# Designing a minibinder for a fimbrial-type adhesion protein

The target is a fimbrial-type adhesion domain-containing protein from Enterobacteriaceae.

Target sequence: MRLTPLLIAASLLSLASMGSRADENNAGTIHFTGEIVDPSCTITGDSGKDSTVYLGSFAPSFFTGNGGKSDDAAFTITLAGCPVATTGLDRIQLTFKGITIVGHDDLLALTAGGATGVGISVSTEAAPTTNLNLTGVDGQVYIPLQATSADISQNFVARYESYDATPITPGNAYADMTVNILYR

Starting binder sequence: SLEVDLVIPLVKNDGKYFAWFYLYFNGDKDPVFIEVEFDTLKDAMKYAKKFAKKVEKIVKEINNQ

Predicted starting complex, target first:
């Protein structure tokens, strides 16, 4: 049996070309998506971007008789200068972050050196019995953007709430909560 | 005799933990306040337990003089 070098070379060329072309297929596409947004919303507060909410004055004994909660105090967060709704961005989120009681991501700690045994919980006015997580997590409060740049208001309630078996002692009962806006 | 009431709230802020020690001496409503910061909750709890035991020992020692 005599195979010419030309026939051997042609056969080897065919195998190399066939393998390279026959073995390729489209396995799929990865789509990278996202948006570059104008973060133009600002909070309109009592003094610049800040607001103050008075929760009331209560004796420690009040909490043993009222299920551990003071009465709800209503407040509003007003957003100005928000972007107009688009298909890519039709809503925003509010997040809330402060110093919290260990084991209670929904309770703001009061003044260091102040009152003990109570914290502050916050809810939307629409769901006043559901406490918001106050550690800066997203996915809680969604606000639809509008077809115009008009102000947008969202209503909330806040109250003092006793926690665990920690003794309730009198003192200053202040707390601060940062409100951030997420454009997604 | 010496009487100390101790309240120890634990708080967290931005990945840090704080133990707040309130010491009320002889029924006084104005506490001595001490704040200690920790990187972990475990360390905060461990320190708070040790602090409470030390206060208890000191009070017993003073009252036994």
């Amino acid at each position: 049996m005599r195979l010419t070098p030309l026939l051997i070379a042609a056969s080897l060329l065919s195998l190399a070309s066939m393998g390279s072309r026959a073995d390729e297929n489209n396995a799929g596409t990865i789509h990278f998506t996202g948006e570059i947004v104008d973060p133009s919303c600002t909070i309109t507060g009592d003094s610049g971007k800040d607001s103050t909410v008075y929760l009331g004055s209560f004796a420690p004994s009040f909490f043993t008789g009222n299920g551990g909660k003071s009465d709800d105090a209503a407040f509003t967060i007003t957003l100005a200068g928000c972007p107009v709704a688009t298909t890519g961005l039709d809503r925003i989120q509010l997040t809330f972050k402060g110093i919290t009681i260990v084991g209670h991501d929904d309770l703001l700690a009061l003044t260091a050196g102040g009152a003990t045994g109570v914290g502050i919980s916050v809810s939307t006015e629409a769901a006043p019995t559901t406490n918001l997580n106050l550690t800066g997590v997203d996915g809680q409060v969604y606000i639809p953007l509008q077809a115009t740049s008009a102000d947008i208001s969202q209503n909330f309630v806040a109250r003092y709430e006793s926690y665990d078996a920690t003794p309730i002692t009198p003192g200053n009962a202040y707390a601060d909560m940062t409100v951030n806006i997420l454009y997604r | 005799s010496l009487e100390v009431d101790l309240v120890i709230p634990l708080v967290k802020n931005d990945g840090k933990y704080f133990a707040w020690f309130y010491l009320y001496f002889n029924g006084d409503k104005d506490p001595v306040f001490i704040e200690v910061e920790f990187d972990t909750l475990k360390d905060a709890m461990k320190y708070a337990k040790k602090f409470a035991k030390k206060v208890e020992k000191i009070v017993k020692e003073i009252n036994n003089q």

Every structure and binding outcome here comes from prediction, and none has been measured.

## The first strand and the helix

Would V to I at binder position 11 be preferred over the starting design for engaging the target? No, neither is predicted to bind better. In the binder's first strand, V11 rests against target I99 and A109. Isoleucine keeps only the A109 contact, and binder W20 loses its own contact with A109. The site appears to tolerate a slightly larger branched side chain without gaining from it, and V11 stays.

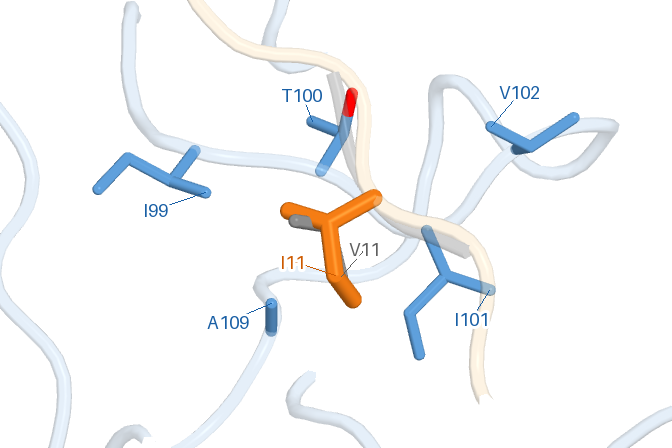
V to I at position 11, with the old side chain in gray, the new one in orange, and target residues including I99, I101 and A109 in blue. Dashes in these pictures mark polar contacts in a single prediction; only those that persist from model to model count as bonds in the text.

With N to Y at position 13, does the binder become less sticky toward the target? No, it is predicted to become stickier. Also in the first strand, N13 touches only target I99, whereas tyrosine lies across K97, G98 and I99. The broad ring probably helps by covering surface that the short amide cannot reach. The Y13 variant becomes the best design so far.

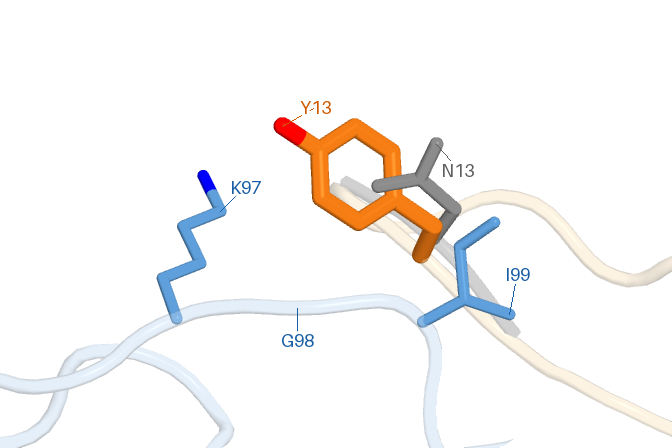
N to Y at position 13, beside target K97, G98 and I99.

Would you agree that V to F at position 11 makes a better binder than the best design so far? The prediction disagrees: it binds far worse. Phenylalanine adds target T100 and I101 to valine's partners, I99 and A109, but binder P9 loses target T116 and binder W20 loses target A109. Since isoleucine is tolerated, the likely trouble is a rigid ring bulky enough to displace its neighbors. V11 is kept.

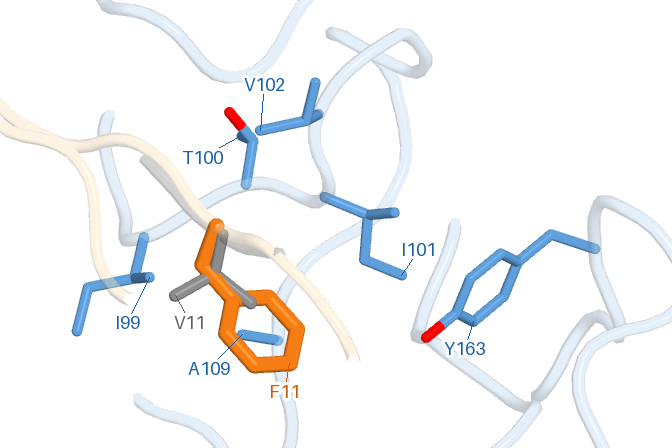
V to F at position 11, with target I99 through V102, A109 and Y163.

Does M to E at position 45 give better affinity than the best design so far? No, the computed affinity is about equal. This position lies in the binder's helix, where neither side chain makes lasting contact with the target. That probably explains why a new negative charge matters so little, and M45 remains.

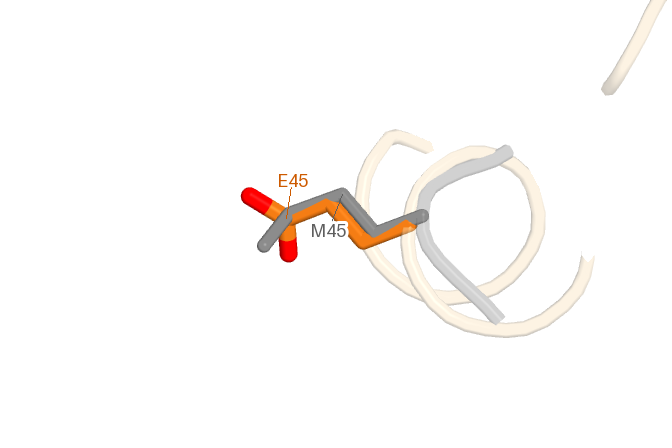
M to E at position 45, with no target residue near enough to draw.

## The strand beside target T116, and a binder loop

Does P to E at position 9 hurt or help binding? It is predicted to help. Proline, in the first strand, sits against target T116. Glutamate keeps that contact and adds hydrogen bonds to target Y163 and the backbone of G117, although binder Y22 gives up its hydrogen bond and packing with target G114. A carboxylate can accept hydrogen bonds that proline's ring cannot, and these seem to outweigh the loss. E9 is carried forward with Y13.

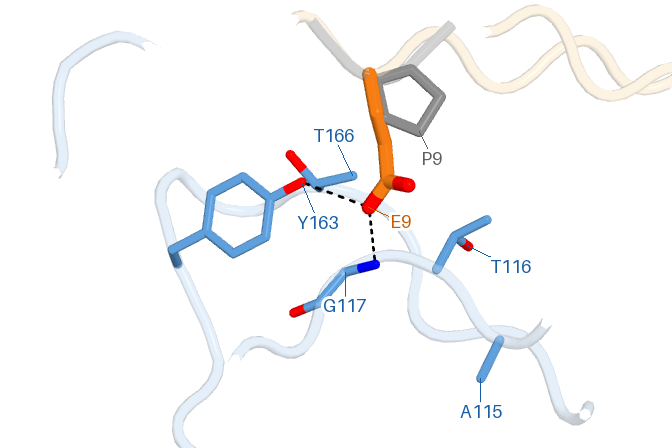
P to E at position 9, near target T116, G117 and Y163.

Would E to Y at position 9 be preferred over the best design so far? No, the glutamate version is predicted to bind far better. The tyrosine variant cannot be placed reliably on the target, so its contacts are unknown. Plausibly, a large neutral ring cannot reproduce glutamate's hydrogen bonds to target G117 and Y163. E9 stays.

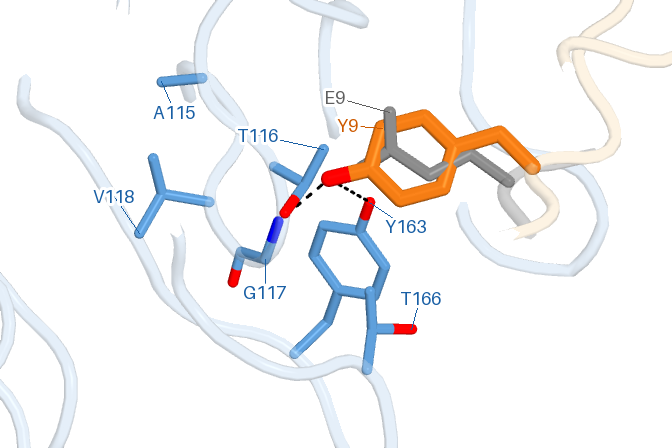
E to Y at position 9, with target A115 through V118, Y163 and T166.

With D to E at position 30, does the binder become less sticky? No, it is modelled as about equally sticky. The mutation lengthens a loop side chain by one carbon and keeps its charge. Neither version engages the target consistently, and D30 is retained.

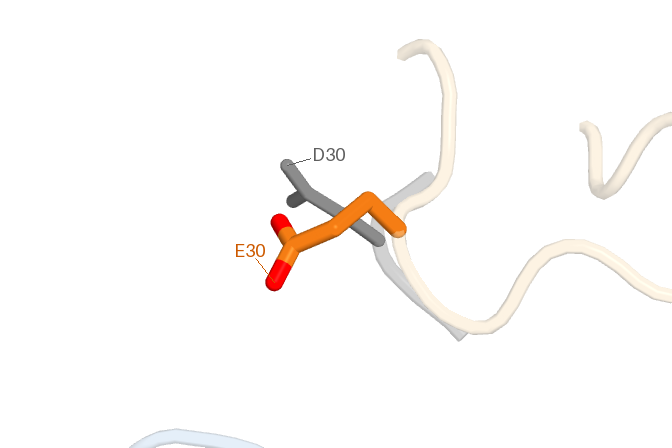
D to E at position 30, with no target residue within drawing range.

## The strands near target D105 and G113, and the binder's N terminus

Is it fair to claim that K to D at position 12 makes a better binder? No, it is expected to bind worse. In the first strand, K12 makes a backbone-to-backbone hydrogen bond with target T100 and a salt bridge with target D105. Aspartate keeps the backbone bond but loses the bridge, and binder Y13 loses contact with target K97. Replacing an attraction with two nearby negative charges is a likely cause, and K12 stays.

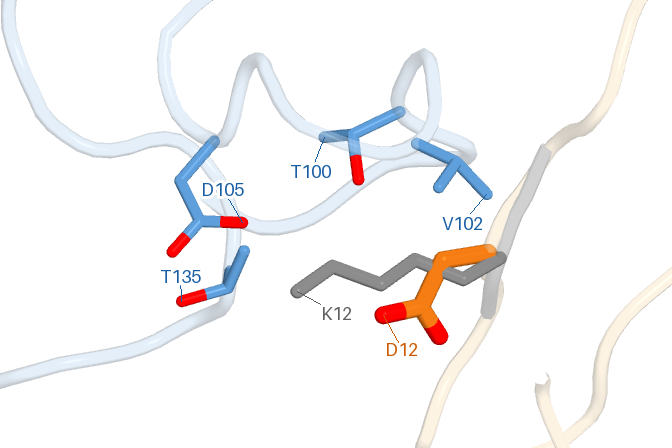
K to D at position 12, with target T100, V102, D105 and T135.

Does F to S at position 33 give better affinity than the best design so far? No, the predicted affinity is poorer. From the third strand, F33 covers target A112 and G113, while serine only grazes G113. Such small target residues leave backbone exposed for a flat ring to lie on, and serine is probably too short to do the same. F33 is kept.

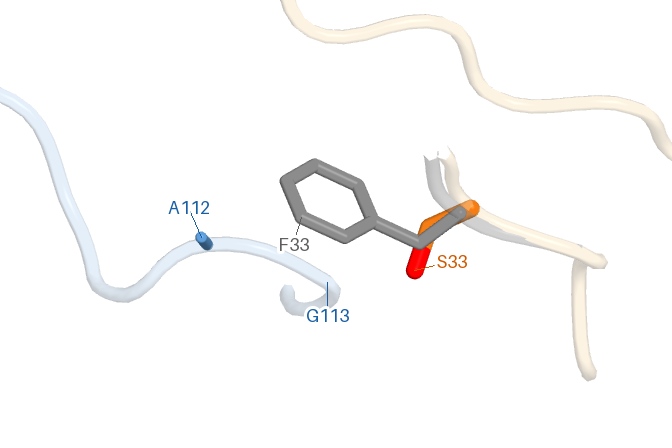
F to S at position 33, next to target A112 and G113.

Does S to D at position 1 hurt or help binding? Neither, according to the prediction. The residue sits in the loop that begins the binder, and neither serine nor aspartate has a stable partner on the target. This round leaves the design unchanged.

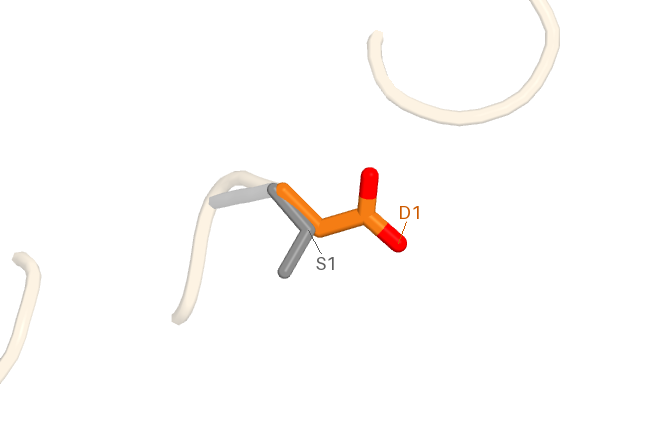
S to D at position 1, with no target residue close enough to show.

## Along the first strand and its adjoining loop

Would E to H at position 9 be preferred for engaging the target? No, the best design so far is predicted to bind far better. As with tyrosine, no trustworthy bound arrangement emerges, so there are no new contacts to compare. The two results suggest that the site by target G117 and Y163 suits a flexible, negatively charged acceptor, and that hydrogen-bonding ability alone is not enough. E9 remains.

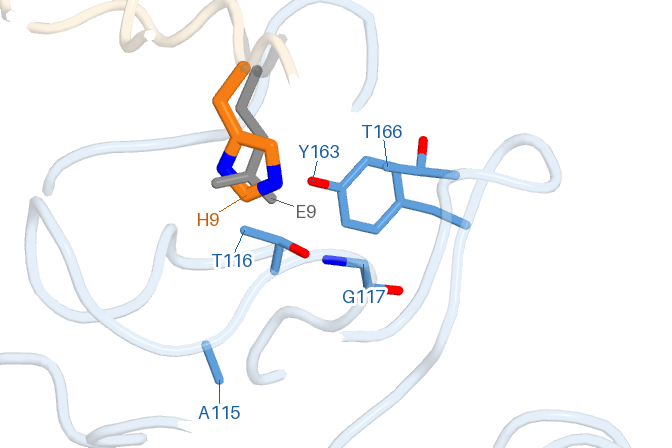
E to H at position 9, near target T116, G117 and Y163.

With L to Y at position 10, does the binder become less sticky? No, its computed stickiness is about the same. Either residue in this first-strand position leans on target V102 and hydrogen-bonds to it, backbone to backbone. That bond does not require a particular side chain, which may explain the tolerance. L10 stays.

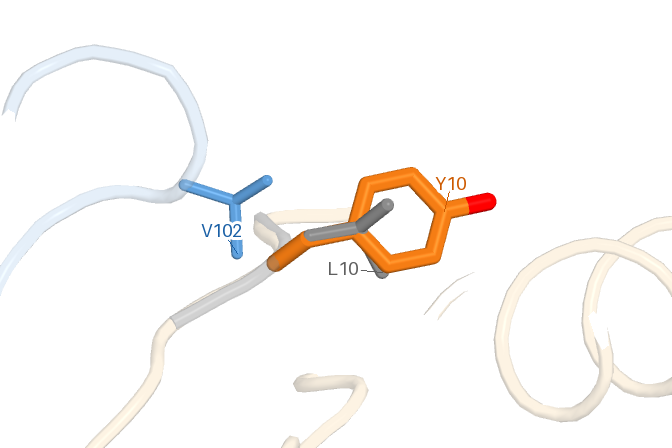
L to Y at position 10, beside target V102.

Would you agree that Y to F at position 13 makes a better binder? The prediction disagrees: the two are about equal. Phenylalanine covers target K97, G98 and I99 just as tyrosine does. Because only the hydroxyl is removed, this round suggests that the ring accounts for the earlier gain over asparagine. Y13 is retained.

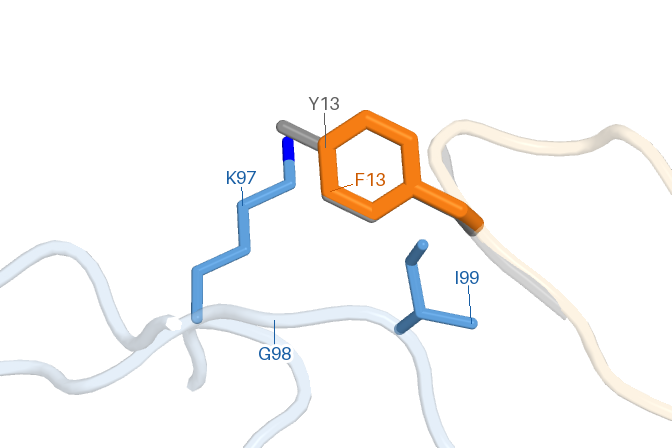
Y to F at position 13, with target K97, G98 and I99.

Does D to L at position 14 give better affinity than the best design so far? No, the modelled affinity is poorer. In the loop after the first strand, D14 forms a salt bridge with target K97. Leucine hardly reaches that lysine, and binder Y13 loses its contact with it too. The acid may both attract K97 and hold it against the neighboring ring. D14 stays.

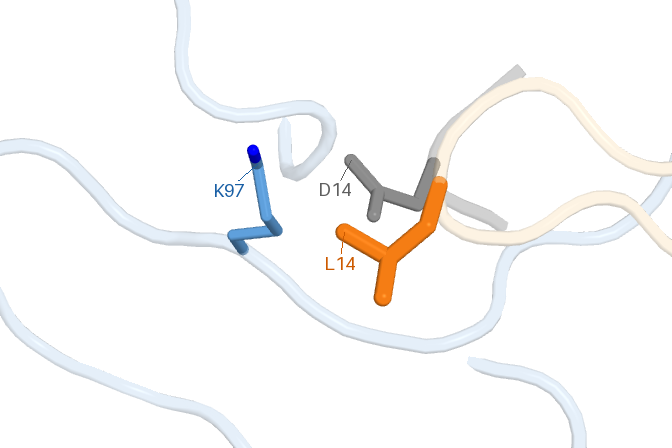
D to L at position 14, near target K97.

Does V to E at position 7 hurt or help binding? It is predicted to hurt greatly. V7, in the first strand, nestles against target T116 and P167. Glutamate keeps only P167, and a new contact between binder W20 and target I99 does not compensate. The contacts alone hardly explain so large a drop, but partly burying a charge where valine sat may be costly. V7 is kept.

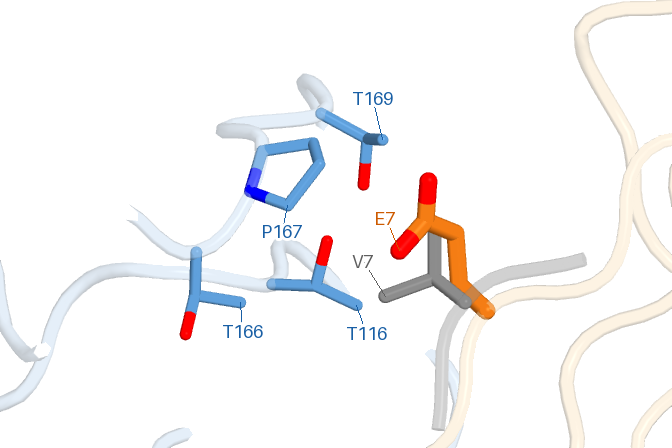
V to E at position 7, with target T116, T166, P167 and T169.

## The whole interface

The best design overall carries N to Y at position 13 and P to E at position 9. It is predicted to bind far better than the starting design, with a confidently modelled interface.

Final binder sequence: SLEVDLVIELVKYDGKYFAWFYLYFNGDKDPVFIEVEFDTLKDAMKYAKKFAKKVEKIVKEINNQ

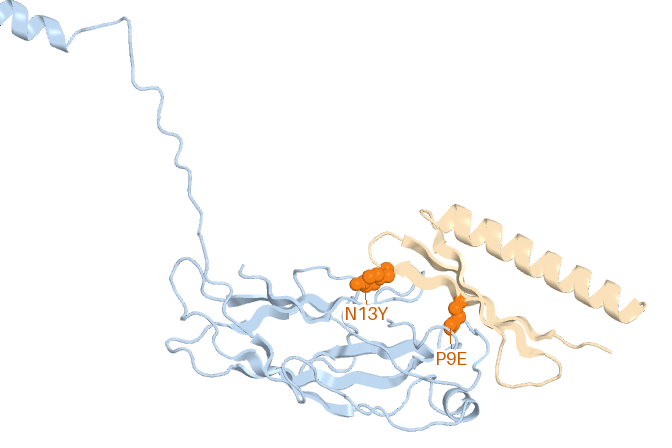
The final complex, with the target in pale blue, the binder in pale orange, and the changed side chains, E9 and Y13, as orange spheres.

The predictions favor a first strand that pairs its backbone with target T100 and V102 through binder positions 12 and 10. Along it and just beyond, they favor three charged side chains: E9 for hydrogen bonds to target G117 and Y163, K12 for target D105, and D14 for target K97.

For packing, they favor valine at binder position 7, valine or isoleucine at 11, and aromatic rings at 13 and 33, while position 10 accepts leucine or tyrosine. Binder Y17, W20, Y22, Y24 and L41 also contact the target, but their preferences are untested. The mutations away from the interface, at 1, 30 and 45, make little predicted difference.

The largest predicted losses come from tyrosine or histidine at 9, phenylalanine at 11 and glutamate at 7. The predictions also argue against reversing the charge at 12, replacing the acid at 14 with leucine, or shrinking the ring at 33 to serine.